Designing a minibinder for a heavy-metal-associated domain protein

The target is a heavy-metal-associated domain-containing protein from Flavobacteriaceae.

Target sequence: MKAIAKIGNLISNNDKLMILRNLGRIMDIRVIDLEVDTGKLIFLYYSPIALEQVKQELWRIGYPIRHFKFLSTLCPNLQDDSSTETAFA

Starting binder sequence: SKEEKIRRLRRMAIRAARYFIRNAPRMSARELTETLNAIIYLMIALEEQGEPPEEEVQRLYSASLRDYRYYYRLRQ

Here is the predicted structure of the unmutated complex.
């Protein structure tokens, strides 16, 4: 699965290096891009557990996810808030 | 309003986690993955609101992560 996340507090290259160092410790992800100018992190994750690990690590080191979108290559329609709400009604 | 959105997201996360815990033993690998991924999305949306999730929400979320690890492995 591919994720696009807006990262809070990402304003300098030092922030970028710190994020990349800490995410590099997570087994089942691959960072595609991290852009300081846009505050966007783009990564692949191979299980929901890896996504949880990214979420926890970013929160722990002070770079919380502010906005999140995932792209499933198997189920591209799961990203709608309405779809999520309907699934559990 | 923001407060109303938080209450709605919390309710959805609780329902989703309870549904997952109840049904995980009979879910396929795909269902396990998609359902837990939706629960994590809801947890992220709650954290975007600037509030740490309540104890009940966190407990159900932790149980969902644990059950995913157990049942997904059985589907492999």
């Amino acid at each position: 699965m591919k994720a696009i996340a807006k990262i809070g507090n990402l304003i300098s290259n030092n922030d970028k290096l710190m994020i990349l160092r800490n995410l590099g410790r997570i087994m089942d992800i691959r960072v595609i891009d991290l852009e300081v100018d846009t505050g966007k992190l783009i990564f692949l994750y191979y299980s929901p557990i890896a996504l949880e690990q990214v979420k926890q690590e970013l929160w722990r080191i002070g770079y919380p996810i502010r906005h999140f979108k995932f792209l499933s290559t198997l189920c591209p329609n799961l990203q709608d808030d309405s779809s999520t709400e309907t699934a559990f009604a | 309003s923001k407060e109303e959105k938080i209450r709605r997201l919390r309710r959805m996360a609780i329902r989703a986690a309870r549904y997952f815990i109840r049904n995980a033993p009979r879910m396929s690998a795909r269902e396990l993955t998609e359902t837990l991924n939706a629960i994590i999305y809801l947890m992220i949306a709650l954290e975007e609101q600037g509030e740490p999730p309540e104890e009940e929400v966190q407990r159900l979320y932790s149980a969902s992560l644990r059950d995913y690890r157990y049942y997904y492995r059985l589907r492999q």

None of these binders has been made or tested, so every structure and binding effect is a prediction.

Q: What happens when the starting binder takes R8N in helix 1 and N37M in helix 2?

A: The pair is computed to be unfavorable. Binder Asn37 hydrogen bonds to target Tyr45, whereas methionine only rests against it and nearby nonpolar residues. Position 8 also loses a faint contact with target Glu85. The missing hydrogen bond may contribute, but the trial cannot separate the swaps.

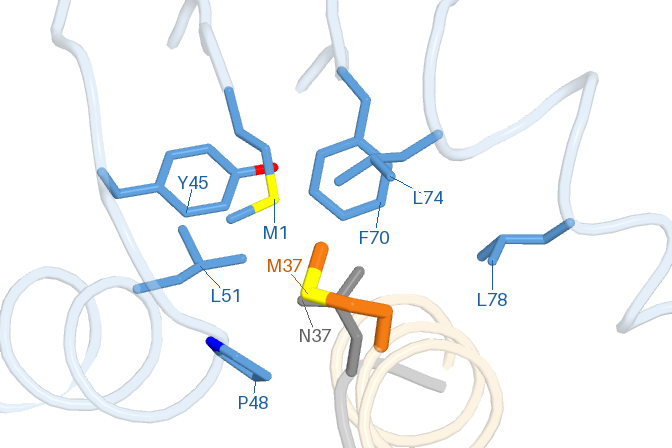
N37M near target Met1, Tyr45 and Phe70, with the old side chain gray, the new one orange and target residues blue. In every panel, a dashed line is a polar contact in that particular model; the discussion ignores those that don't recur across predictions.

Q: How do T35L in helix 2 and L65Y in helix 3 fare?

A: They score far below the starting design, which remains the current lead. There, binder Thr35 meets target Phe88, and Leu65 lies against target Glu52. Both replacements are larger and might crowd the interface, but the variant has no reliable pose to inspect.

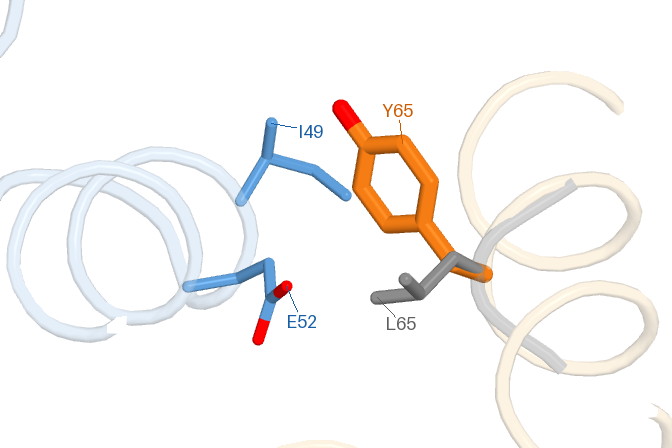
L65Y beside target Ile49 and Glu52, with the variant laid onto the earlier pose.

Q: What about E47Y in helix 2 with L65Q?

A: This combination is predicted to be severely damaging, and the binder cannot be placed with confidence. Tyrosine lacks the charge behind binder Glu47's salt bridge to target Lys55, while glutamine puts a polar group where leucine meets target Glu52. Either loss could matter.

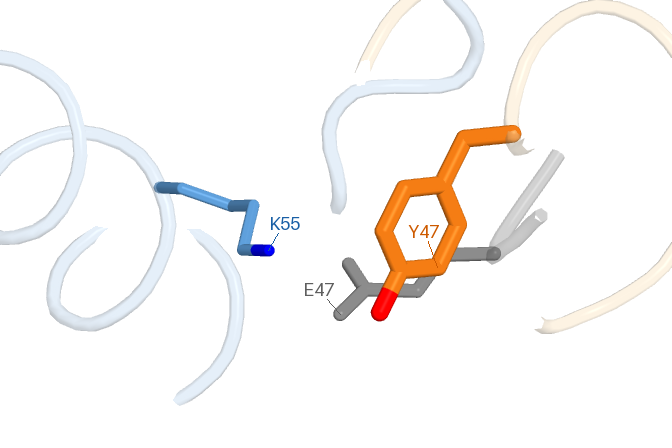
E47Y beside target Lys55.

Q: What does Y19F do in helix 1?

A: It is predicted to be tolerated, with no real gain, and is not kept. Both rings lie against target Phe88, suggesting that the tyrosine hydroxyl adds little here.

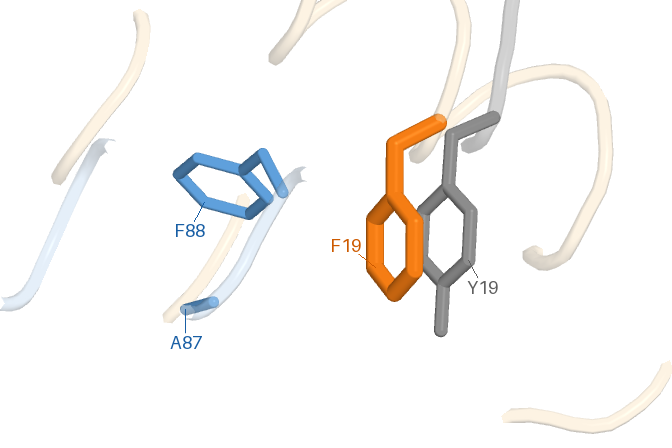
Y19F beside target Ala87 and Phe88.

Q: What follows from reversing a charge in helix 1 with R15E?

A: The variant underperforms in silico. Binder Arg15 only grazes target Phe88, and glutamate finds no lasting contact. The pose moves, and binder Ala16 and Thr35 both leave Phe88. Repulsion from nearby target Glu85 is one possible cause.

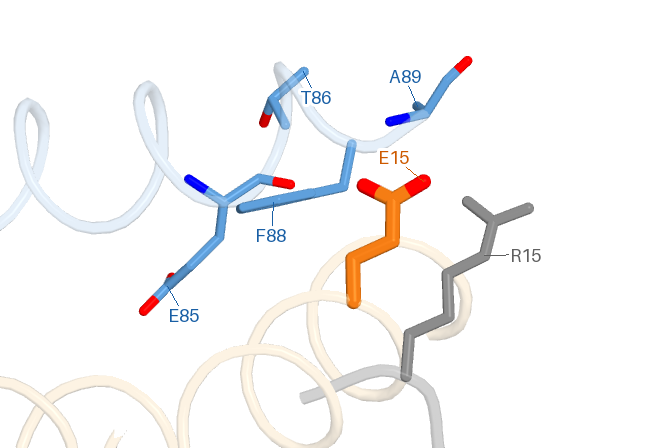
R15E near target Glu85, Thr86, Phe88 and Ala89.

Q: How does a larger ring, Y19W, compare?

A: It scores level with the current lead and is set aside. Tryptophan rests on target Phe88 as tyrosine does, and binder Glu34 gains a hydrogen bond to target Ser72. Neither the extra ring surface nor that bond yields a net benefit.

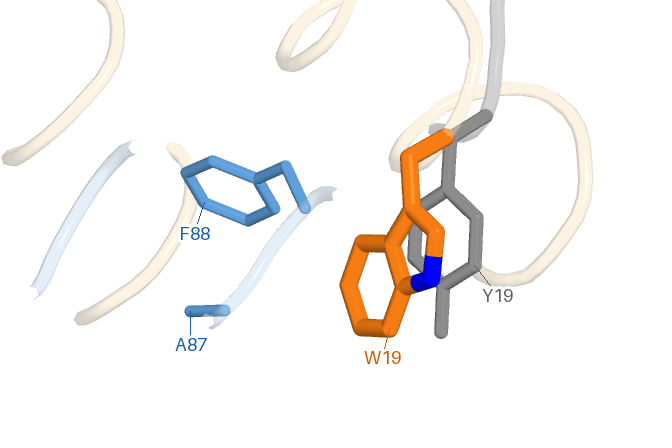
Y19W beside target Ala87 and Phe88.

Q: What if two side chains shrink, with L42A in helix 2 and R69S in helix 3?

A: The result scores below the current lead. Position 42 loses its slight touch on target Thr84, and serine hardly reaches target Ile49, which arginine's long chain lies against. Binder Glu48 also loses its hydrogen bond to the backbone of target His67. Reduced packing is a plausible cause, though either swap could be responsible.

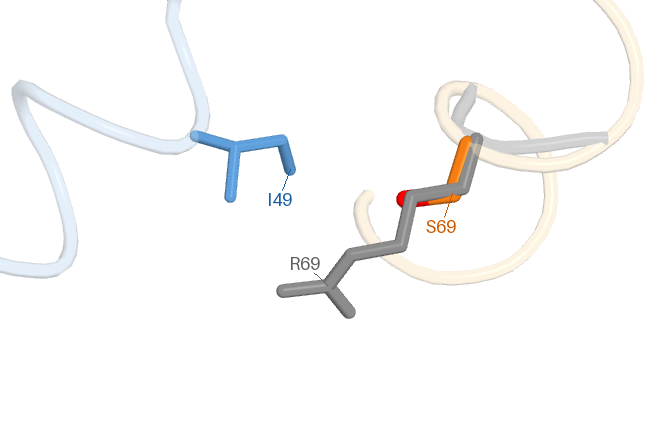
R69S beside target Ile49.

Q: What is the effect of L36V in helix 2?

A: The swap is computed to be unfavorable. Leucine and valine both touch target Pro48, so the contacts alone do not explain it. Valine is shorter and generally less suited to helices, which may play a part.

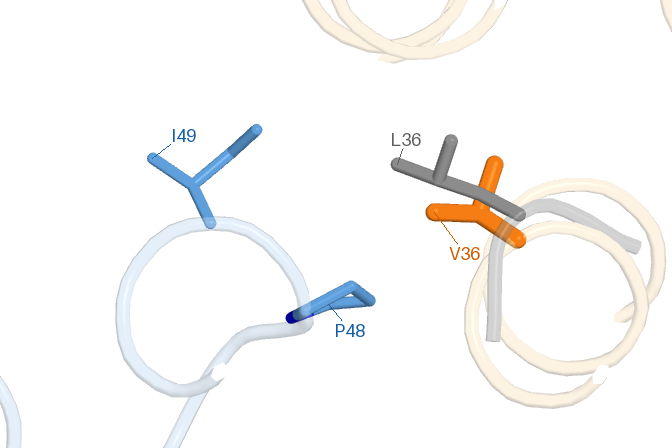
L36V beside target Pro48 and Ile49.

Q: And L36Q together with M43L, both in helix 2?

A: This variant underperforms badly in silico and yields no trustworthy pose. In the current lead, Leu36 sits on target Pro48, while Met43 just brushes target Lys55. A polar amide may suit the proline ring poorly, but M43L could share the blame.

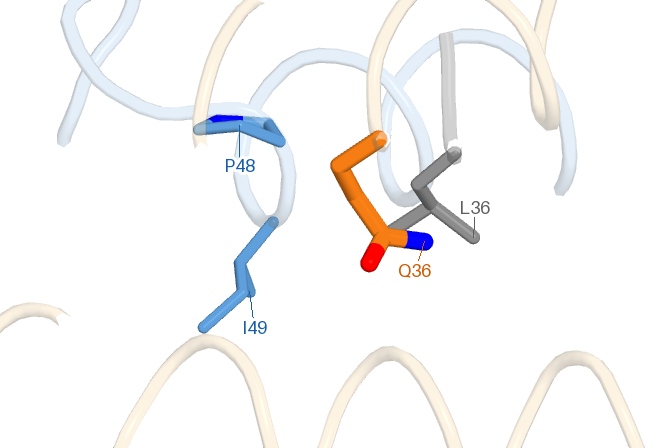
L36Q beside target Pro48 and Ile49.

Q: What happens when Y41K replaces a ring in helix 2 with a charged chain?

A: The swap is predicted to be advantageous, and this design becomes the current lead. Binder Tyr41 lies against target Phe68, whereas lysine meets target Phe70. Binder Ile44 now reaches Phe70 too, and Glu48 gains packing and a hydrogen bond with the side chain of target His67. Among the losses, binder Asn37 lets go of target Tyr45. Lysine's flexible hydrocarbon stem can lie along an aromatic ring, and it may let its neighbors settle onto the target strand.

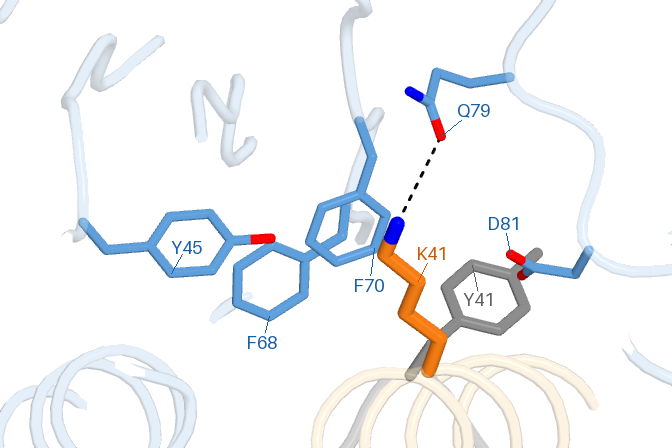
Y41K among target Tyr45, Phe68, Phe70, Gln79 and Asp81.

Q: With Lys41 in place, what do A13F in helix 1 and T33S in helix 2 do?

A: Together they outperform the current lead in silico, and both are carried forward. Position 13 has no stable target contact before or after, and serine touches target Pro48 just as threonine does. The contacts reveal neither the reason nor which swap helps.

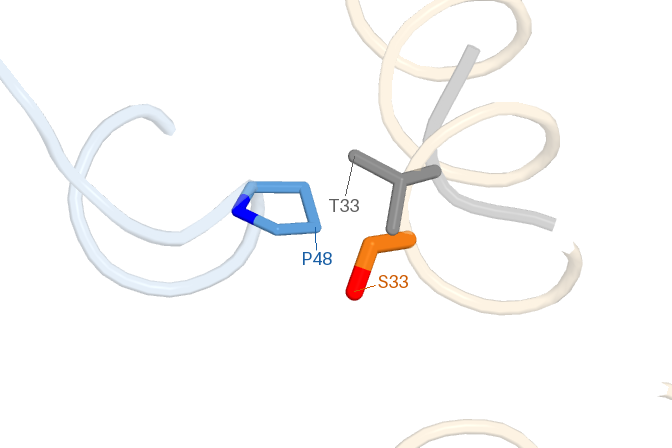
T33S beside target Pro48.

Q: How does the binder respond to Y19A with N37D?

A: The pair is computed to be favorable and joins the current lead. By now binder Tyr19 has no lasting target contact, and alanine makes none either. Binder Asn37 enters this trial hydrogen bonded to target Tyr45 again, and aspartate keeps that bond. The pose changes, bringing binder Lys41 against target Phe88. A carboxylate may be a better partner for the tyrosine hydroxyl, but neither swap is tested alone.

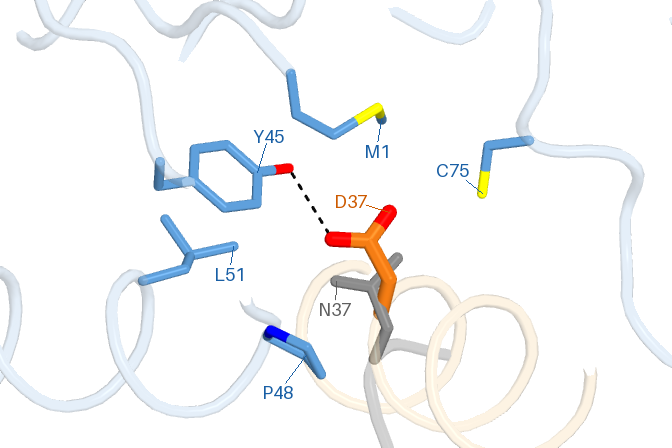
N37D among target Met1, Tyr45, Pro48 and Leu51.

Q: What comes of L36I and E48D, both in helix 2?

A: They score far below the current lead, leaving no dependable pose. Binder Leu36 rests on target Pro48, and Glu48 hydrogen bonds to target His67 and the backbone of target Phe68. Aspartate may be too short for those bonds, while isoleucine branches near the backbone, as the earlier valine does. Either could explain the drop.

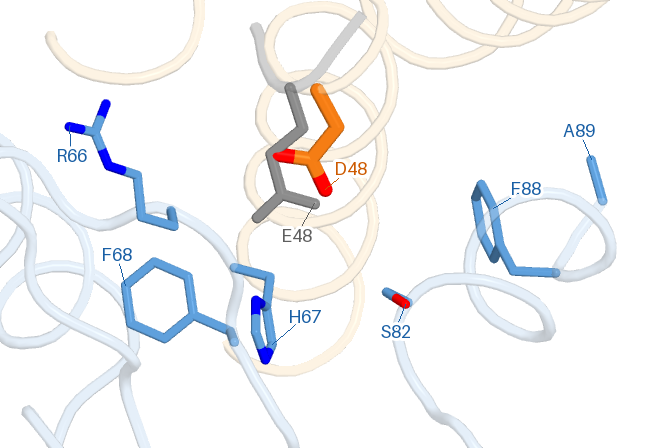
E48D near target Arg66, His67 and Phe68.

Q: Where do the helix 1 swaps R15Q and A19V leave the design?

A: They are predicted to be tolerated, without improvement, and are not adopted. Neither position holds a steady target contact before or after, which fits the neutral result.

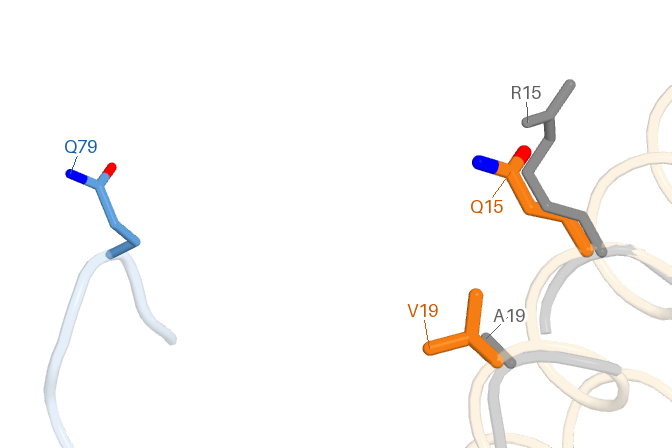
R15Q and A19V shown with target Gln79.

Q: What does R69F do in helix 3?

A: It is computed to be strongly unfavorable. Phenylalanine meets target Ile49 as arginine does, but the binder repositions. Its Leu36 gains Ile49, while Lys41 leaves target Phe88 and Ile44 leaves target Lys55. A rigid ring may preserve the local contact at the expense of the fit elsewhere.

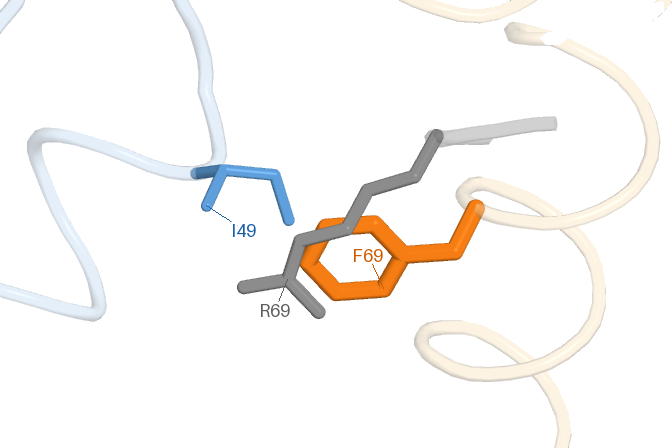
R69F beside target Ile49.

Q: How does K41F compare with the current lead?

A: It underperforms in silico. Lysine touches target Phe70 and Phe88, while phenylalanine touches Phe68 and Phe70. Despite some new packing elsewhere, binder Ile44 loses Phe70 and Glu48 loses its hydrogen bond to target His67. Both contacts arrived with Y41K, so their loss may contribute in this setting.

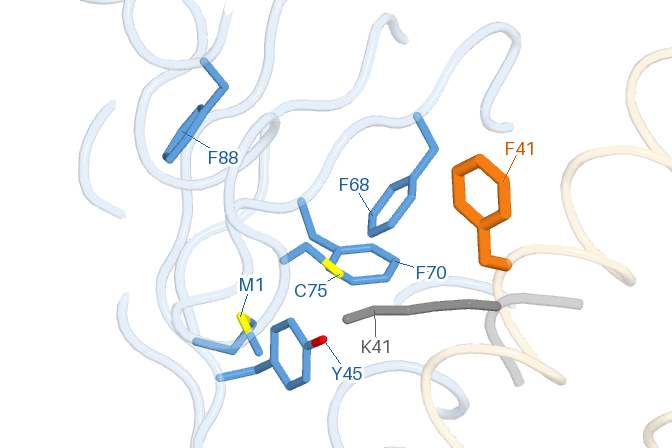
K41F among target Phe68, Phe70 and Phe88.

Q: What about R15F combined with K41E?

A: The pair is predicted to be highly damaging, with no convincing placement on the target. Binder Arg15 has no stable contact to lose, whereas Lys41 lies against target Phe70 and Phe88. Shorter, negatively charged glutamate may suit those rings poorly, although an effect of R15F cannot be excluded.

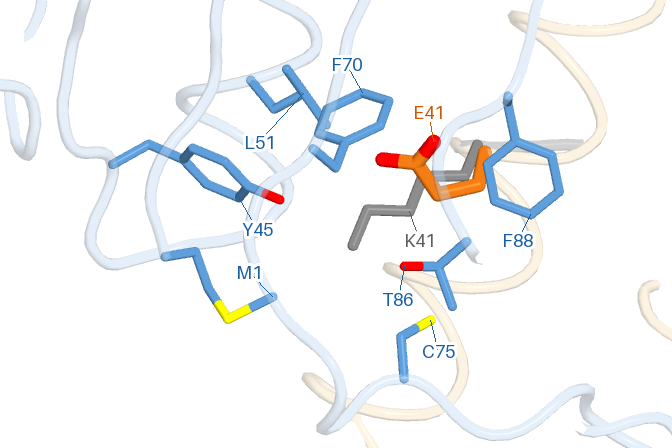
K41E near target Phe70 and Phe88, with the variant laid onto the earlier pose.

Q: What happens with A38G and K41Y in helix 2?

A: The variant scores about even with the current lead, which stays in place. Position 38 has no steady target contact either way. Tyrosine trades target Phe88 for Phe68 and keeps Phe70, and the same two neighboring contacts are lost as with K41F. Here, though, the pose shifts, and the gains include binder Ile44 against target Ile65. The glycine or the tyrosine hydroxyl may allow a compensating fit, so a ring at position 41 is not always a penalty.

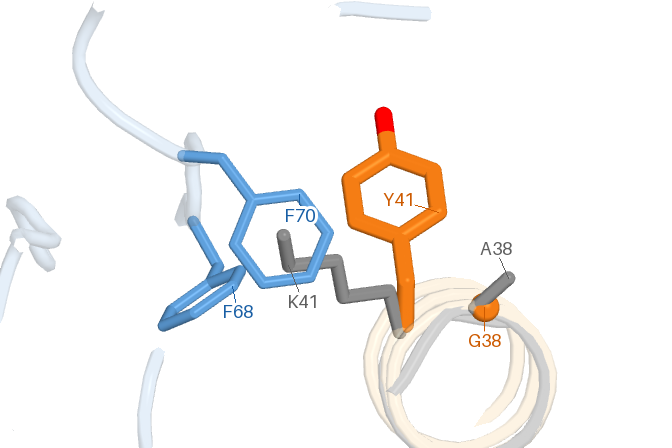
K41Y and A38G near target Phe68 and Phe70, with the old binder laid onto the new pose.

The best design overall carries A13F, Y19A, T33S, N37D and Y41K. It scores far above the starting binder, and its interface is predicted with confidence.

Final sequence: SKEEKIRRLRRMFIRAARAFIRNAPRMSARELSETLDAIIKLMIALEEQGEPPEEEVQRLYSASLRDYRYYYRLRQ

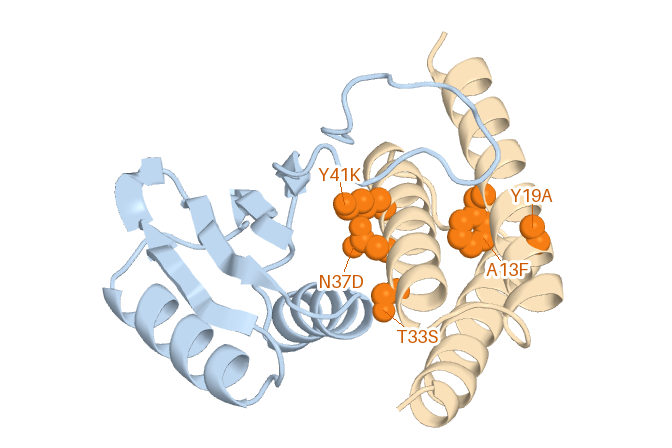
The final complex, with the target pale blue, the binder pale orange and side chains that differ from the start as orange spheres.

The predictions favor an interface carried mainly by binder helix 2. Its nonpolar side chains supply packing: Leu36 on target Pro48, Ile40 on Pro48 and Leu51, and Ile44 on Lys55, Phe68 and Phe70. The binder's small Ser33 and Ala45 meet target Pro48 and Phe88, respectively. At position 41, long, flexible lysine against target Phe70 and Phe88 is preferred, though tyrosine paired with Gly38 does about as well.

The favored design also gives polar target residues matching partners: binder Asp37 for Tyr45, Glu47 for Lys55, Glu48 for His67 and the Phe68 backbone, and Tyr61 for Glu52. Further along helix 3, binder Leu65 lies against target Glu52, while Tyr68 and Arg69 cover target Ile49. Helix 1 ends up without steady contacts, and its position 19 accepts varied side chains.

The predictions argue against valine at binder position 36, glutamate at 15, and phenylalanine at 41 or 69. They also suggest caution about replacing Leu65 or Glu47, shortening Glu48 or Arg69, or placing methionine at 37 or glutamate at 41, though that evidence comes only from paired swaps.